Client: The target is a putative acetyltransferase from Bacillota. What chemical problem does the site pose?

Consultant: It offers a strand edge whose backbone needs hydrogen-bond partners, with aromatic side chains and a helix alongside and charged residues at either end. A binder has to replace the water around these polar and nonpolar groups together.

Client: Here is the target: MEETTLTACSAAEIDYIHSKLIEYNKGFIHDDEQFGYAAKDCQGRIAGGIVATRNHQCMTIDYLWVDEEMRGRGIGSKLVAAVENAARQAGCTVVWLNTFDFQAPEFYTKLGYELFGVLDGCMNGHSQRFFRKNLSPPQPVANCMGASPWHQAKEAT

And the starting minibinder, of 89 residues: MRRFRARLPSGEEAEVTVDPRARPDVLFESPDVRIGPEKLGDRVRVTMYVRSLGLEAEASFRFDPSEESDDELFEKIERAVRRLLGSVQ

This is the structural model for those sequences.
């Protein structure tokens, strides 16, 4: 029996390895959907955008960007809310992402995301932070809300 | 062909029609909302533009016509449309 050897991969070998992992993984995780939302100004220019991927019951925010000139106007929170709503409708139980410490990490905390992991100091001294938000079922307890589970009568209409 | 009712971003209800044999670039159009599918290789993309919100949205999913039926495509398109509309309610 010949021993294995280690060589650097060609681009084609990298693609081959990736394909074999995909083939293996699809016996376990195979139901996916991609979502993209772009907020545009009156001239059709992108003020901000979000891209997210659902894998079964898990939604990942892949990218979120808001034009520097348009920040502070709630665009980012509206984009995240759209992804969260899509996630709920698709039966997701969690939304998660990672972001860097030099991005606005307090943004996600203010939107109800929980920090669950940190990779410190290995990227030019910066850390990578991992946030998640568990999605509640749409079945709230009506007692505290003062209305039936169907909706708020005082606010409806 | 599938027809279903959905709530537009305005709060108004509308009837949406999915027909994979019809013009694939428009599923629904009104003065405020346009929804249409397009094929991108092995993926189908459903896009939604909402003029009043300045919002362009999309959802995409895999579809393999050798493995999946037209009914499955209809169902996936309907789900995508419902998710996009619901996401901006």
């Amino acid at each position: 029996m010949e021993e294995t050897t280690l060589t650097a991969c060609s681009a084609a070998e990298i693609d081959y390895i990736h394909s074999k992992l995909i083939e293996y993984n699809k016996g376990f995780i195979h139901d996916d959907e991609q979502f993209g939302y772009a907020a545009k100004d009156c001239q059709g220019r992108i003020a901000g955008g979000i891209v997210a991927t659902r894998n079964h019951q898990c939604m990942t925010i892949d990218y979120l960007w808001v034009d520097e000139e348009m920040r502070g106007r709630g665009i980012g929170s509206k984009l995240v809310a759209a992804v969260e709503n899509a996630a709920r409708q698709a039966g997701c139980t969690v939304v998660w992402l990672n972001t860097f410490d030099f991005q606005a990490p307090e943004f996600y905390t203010k939107l109800g995301y929980e920090l669950f992991g940190v990779l410190d100091g290995c990227m030019n001294g910066h850390s990578q932070r991992f946030f998640r938000k568990n999605l509640s079922p749409p079945q709230p307890v009506a007692n505290c809300m003062g209305a039936s589970p169907w909706h708020q009568a005082k606010e409806a209409t | 062909m599938r027809r279903f009712r959905a709530r537009l971003p305005s709060g108004e209800e509308a009837e949406v029609t999915v027909d994979p044999r019809a013009r694939p670039d428009v599923l629904f159009e009104s003065p405020d909302v346009r929804i249409g599918p397009e094929k991108l290789g092995d993926r189908v993309r459903v896009t939604m533009y909402v003029r009043s919100l300045g919002l362009e949205a999309e959802a995409s999913f895999r579809f393999d016509p050798s493995e999946e039926s037209d009914d499955e495509l209809f169902e996936k398109i309907e789900r995508a449309v419902r998710r996009l509309l619901g996401s901006v309610q």

How do they meet?

Consultant: Binder strand 6, from G54 to S60, pairs with the target strand between Q34 and K40. Binder helix 1 lies over target F35, Y37 and the neighbouring helix. All structures and outcomes here are computed, with no binding measurements behind them.

Client: Binder R83, in the helix, rests against target E33, F35 and A90, forming a salt bridge with E33 but sitting near positive R54. With R83W, does the binder hold on any differently?

Consultant: Yes, it is predicted to lose much of its hold. No reliable bound arrangement emerges, so contacts cannot tell us why. R83 stays.

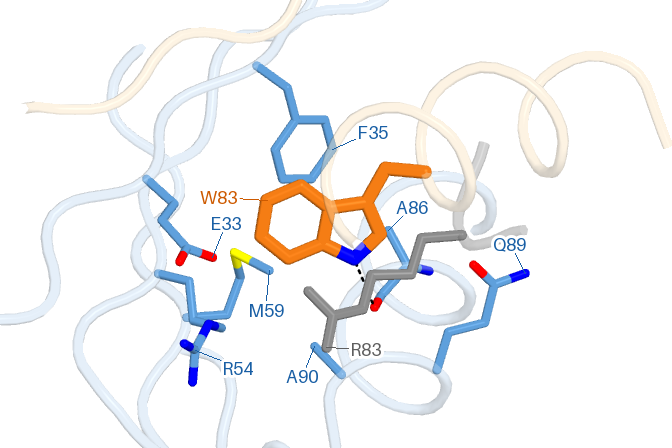
Binder R83W, old side chain gray and new orange, with target E33, F35, R54 and A90 in blue. The close-ups each come from a single predicted structure, whose polar contacts are dashed; the text counts only contacts that most of the models share.

Client: Binder E58, in strand 6, touches target G36 and pairs with its backbone, while binder V88, in the helix, has no lasting contact. Is E58F with V88S favourable?

Consultant: No, it is predicted to be unfavourable, and neither is kept. F58 retains the pairing and covers target Q34, F35 and G36, but binder S87 loses its backbone hydrogen bond to target N85. Either replacement could be responsible.

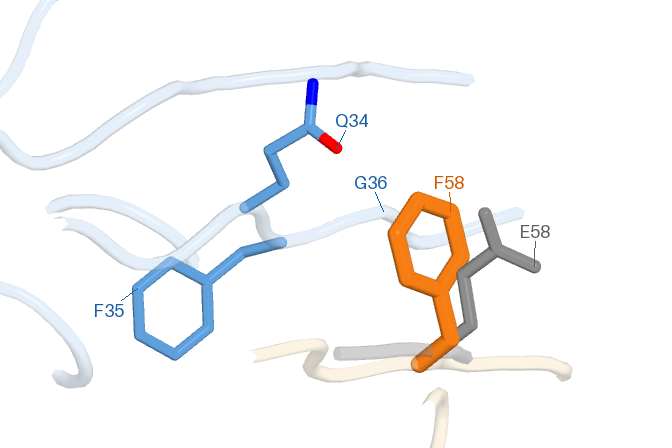
Binder E58F beside target Q34, F35 and G36.

Client: Binder A57, in the paired strand, leans on target Y37. Judge A57P: does binding drop?

Consultant: Yes, predicted binding drops sharply, leaving no trustworthy placement. Proline lacks an amide hydrogen and restricts the backbone, so it probably distorts the strand. A57 stays.

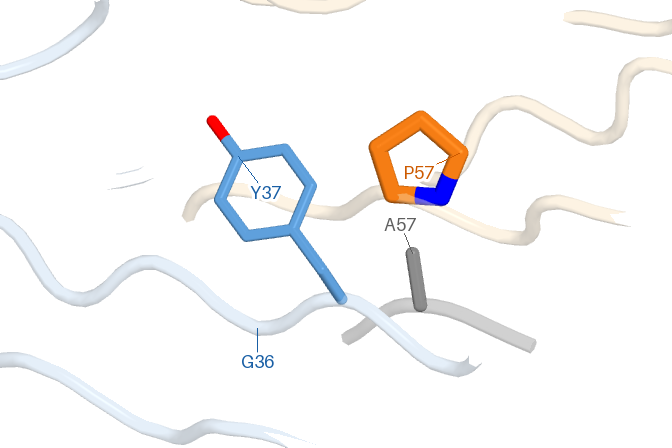
Binder A57P beside target G36 and Y37.

Client: Binder S87, in the helix, hydrogen-bonds to target Y37 and, through its backbone, N85, while nestling against target Y37, A82 and A86. If built, would S87W beat the best design so far?

Consultant: Probably not; it is expected to fall far short. Its position on the target becomes uncertain. An indole likely cannot fit this small niche, and the hydroxyl is gone too. S87 stays.

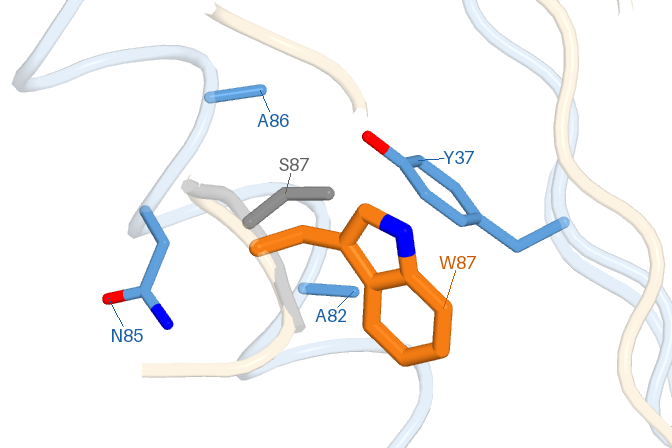
Binder S87W laid onto the earlier design's pose, with target Y37, A82, N85 and A86.

Client: Binder A80, within the helix, only grazes target E33. Does A80P make the association less stable?

Consultant: Yes, the modelled association is far less stable, with no dependable pose. There is little contact to lose, so I suspect proline disrupts the helix itself. The starting design stands.

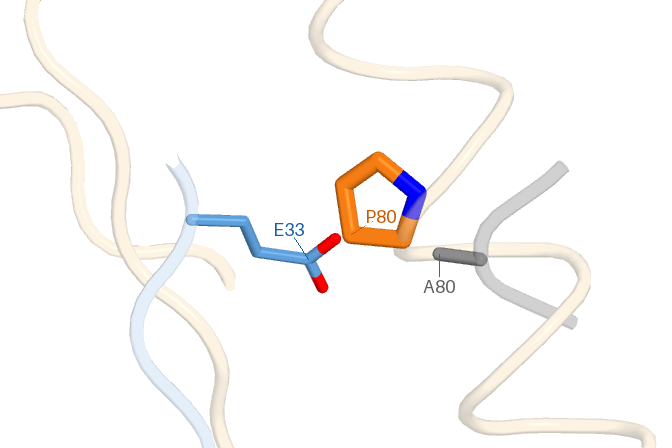
Binder A80P near target E33.

Client: Binder G86, late in the helix, makes a backbone hydrogen bond to target Q89. If we make G86A, do we lose affinity?

Consultant: No, we gain predicted affinity, and this becomes the best design so far. The alanine rests against target Q89, binder R83 gains a hydrogen bond to that glutamine, and binder V88's backbone bonds to target S148. The methyl probably adds contact while steadying the helix.

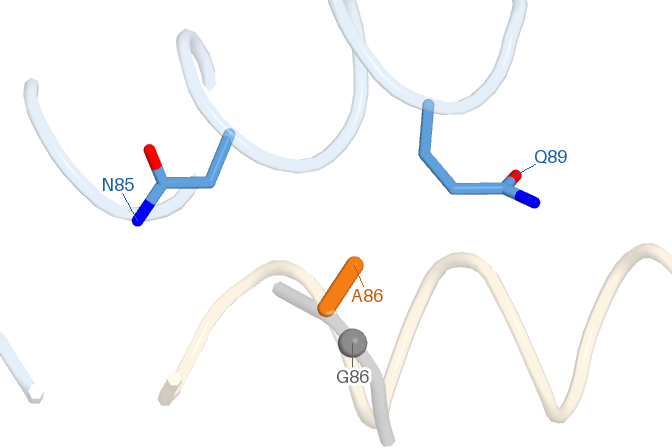
Binder G86A near target N85 and Q89, with the old binder laid onto the new pose.

Client: Binder R83 now engages target Q89 as well as E33, F35 and A90. Does swapping in R83W here change the hold?

Consultant: Yes, the computed hold is much weaker, again without a credible pose. Arginine's polar bonds may matter in this version of the binder, though that is conjecture. The G86A design stands.

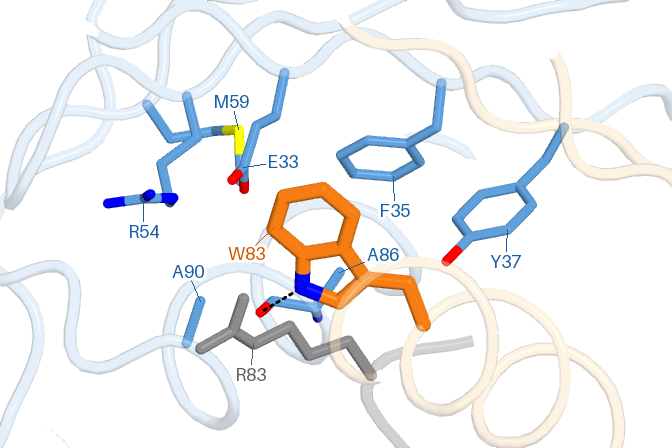
Binder R83W among target E33, F35, Y37, R54 and A90.

Client: Binder E58 still touches and pairs with target G36. Could you say whether E58Y is favourable?

Consultant: Yes, it is predicted to be favourable, and it joins G86A. Y58 keeps the pairing, covers target Q34, F35 and G36, and hydrogen-bonds to Q34. Glycine probably leaves room for a ring, while the hydroxyl offers a bond that phenylalanine cannot. The phenylalanine variant also differs at binder positions 86 and 88, however, so the hydroxyl's role is not isolated.

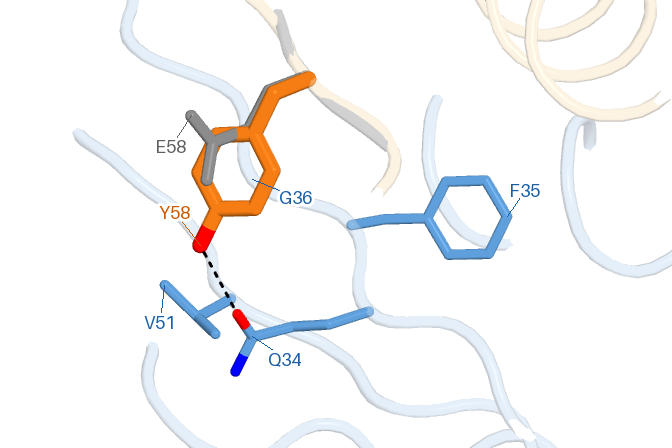
Binder E58Y with target Q34, F35, G36 and V51.

Client: With Y58 in place, binder R83 keeps its contacts, including the bonds to target E33 and Q89. Judge R83W now: does binding drop?

Consultant: No, predicted binding holds about steady, so R83 stays. W83 lies against target E33, F35, Q89 and A90 without those bonds, and binder R79 now sits near the like charge of target R54. Perhaps Y58 anchors the strand well enough for the binder to tolerate the exchange.

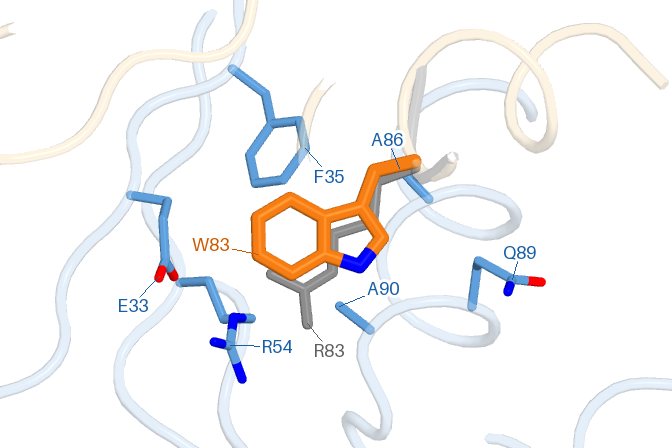
Binder R83W with target E33, F35, R54, Q89 and A90.

Client: In strand 6, binder E56 pairs with target A38 and forms a salt bridge with target K40, while binder R62 just brushes target D32. Would a variant with E56L and R62K beat the best design so far?

Consultant: Probably not; they are predicted to be about even, and neither replacement is kept. L56 retains the pairing and touches target K40, while K62 remains marginal. The salt bridge to K40 seems dispensable here.

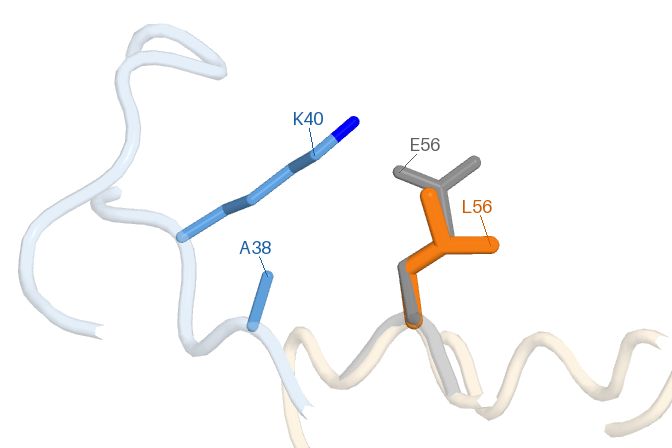
Binder E56L beside target A38 and K40.

Client: Binder A59, on the same strand, sits against target F35. Does A59G make the association less stable?

Consultant: Yes, far less stable in the prediction, so A59 stays. Glycine hardly reaches target Q34 and F35, binder Y58 loses its hydrogen bond to Q34, and binder R83 lets go of target Q89. Removing the methyl probably leaves a gap and loosens the strand.

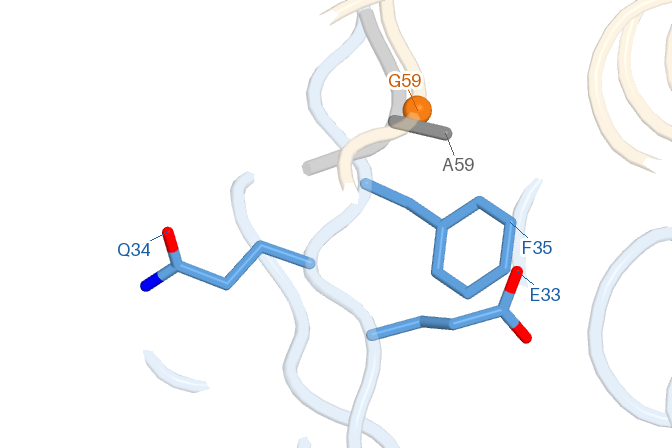
Binder A59G beside target E33, Q34 and F35.

Client: Binder E56 still meets target A38 and K40, and binder R83 meets target E33, F35, Q89 and A90. If we make E56D and R83W together, do we lose affinity?

Consultant: No, computed affinity rises, and both are carried forward. D56 preserves the pairing and salt bridge, and W83 covers arginine's patch without its polar bonds. Binder R43 gains a hydrogen bond to target D32's backbone, and binder Q89's backbone bonds to target H151, although binder R79 nears target R54. Since R83W alone is neutral in this background, the shorter acid may help, either by itself or in combination.

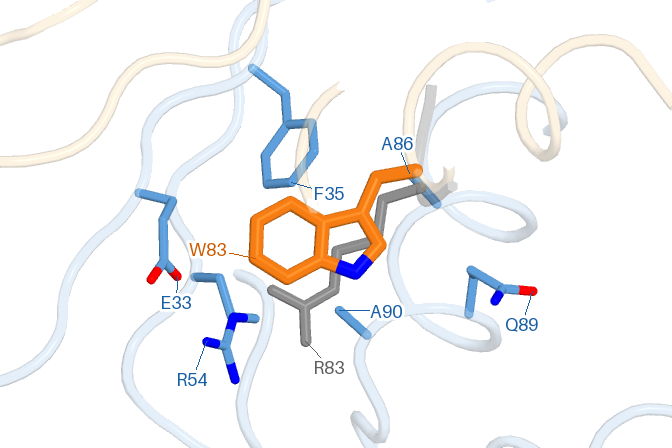
Binder R83W amid target E33, F35, R54, Q89 and A90.

Client: Binder F61, in strand 6, only skims target D32 and E33. With F61W, does the binder hold on any differently?

Consultant: Not really; the predicted hold is much the same, and F61 stays. W61 touches target E33 and binder K76 forms a salt bridge with it, but binder R43 and R62 lose theirs with target D32. The gains and losses plausibly cancel.

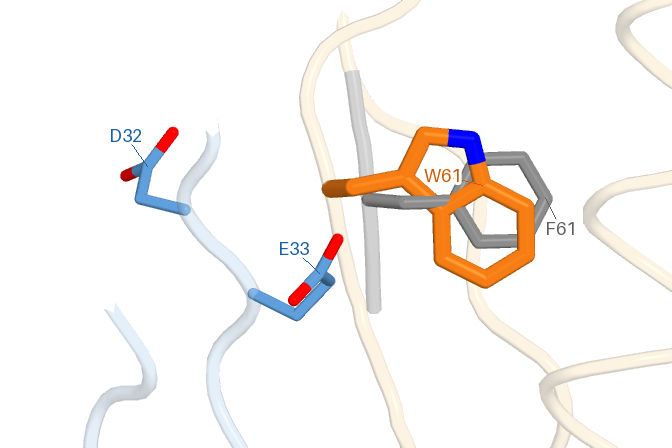
Binder F61W near target D32 and E33.

Client: Binder L55, early in that strand, lies against target Y37 and W150. Is L55K a favourable change?

Consultant: No, it is predicted to be strongly unfavourable, with no convincing bound structure. Lysine probably pays heavily for bringing its charge into a nonpolar contact. L55 stays.

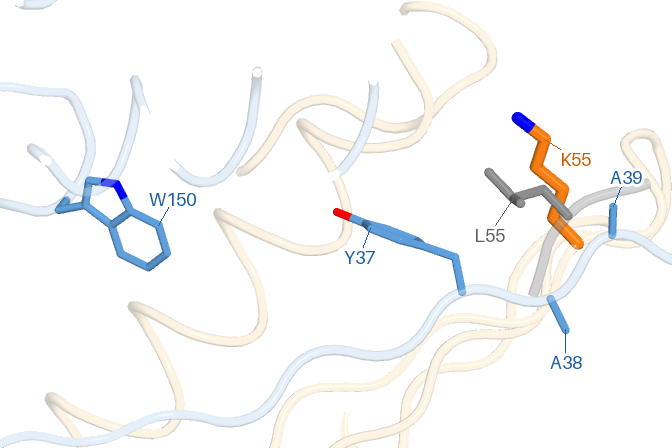
Binder L55K with target Y37, A38, A39 and W150.

Client: Binder D56 pairs with target A38 and bridges to K40, while binder W83 covers target E33, F35, Q89 and A90. Judge D56Y with W83R: does binding drop?

Consultant: Yes, modelled binding drops steeply, and neither is kept. Y56 retains the pairing but has no salt bridge. R83 regains its bridge to target E33, yet sits near target R54 and misses target Q89. The hydrogen bonds to target H151 and D32's backbone also vanish. Earlier variants tolerate both arginine at 83 and an uncharged residue at 56, so the contacts do not fully explain so large a fall.

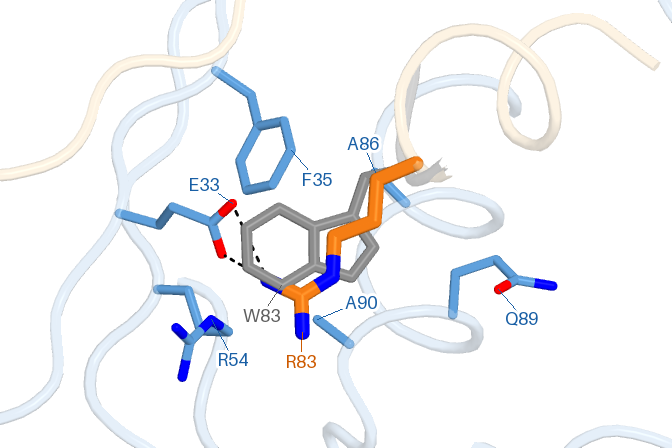
Binder W83R with target E33, F35, R54, Q89 and A90.

Client: Which design is best overall?

Consultant: The one carrying E56D, E58Y, R83W and G86A. It is predicted to bind far better than the start, with a confidently modelled interface.

Its sequence is: MRRFRARLPSGEEAEVTVDPRARPDVLFESPDVRIGPEKLGDRVRVTMYVRSLGLDAYASFRFDPSEESDDELFEKIERAVRWLLASVQ

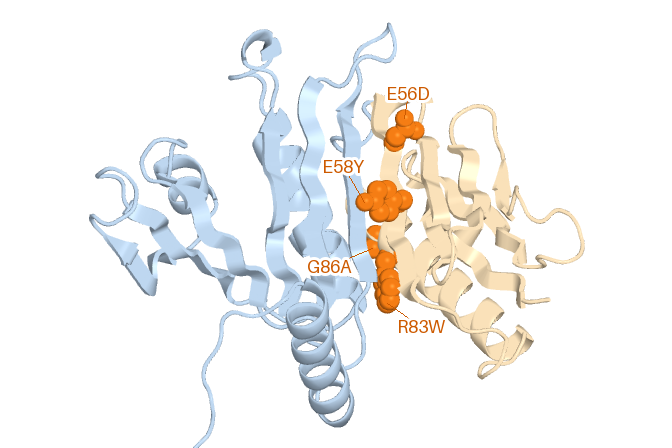
The whole final complex, target pale blue and binder pale orange, with side chains that differ from the start as orange spheres.

Client: What does this target want from a binder?

Consultant: The predictions favour an unbroken strand pairing with target Q34, G36, A38 and K40. Along it, they favour nonpolar binder L55, A57 and A59 against the target's aromatic rings, and tyrosine at 58 over target G36. A short acid at binder 56 suits target K40, though its separate contribution is unknown.

In the binder helix, they favour alanine at 86 and a small, hydrogen-bonding serine at 87. Tryptophan at 83 depends on context: it is tolerated only once Y58 is present, and comes out ahead only alongside D56. They disfavour proline in the strand or helix, lysine at 55, glycine at 59, a bulky ring at 87, and tyrosine at 56 combined with arginine at 83.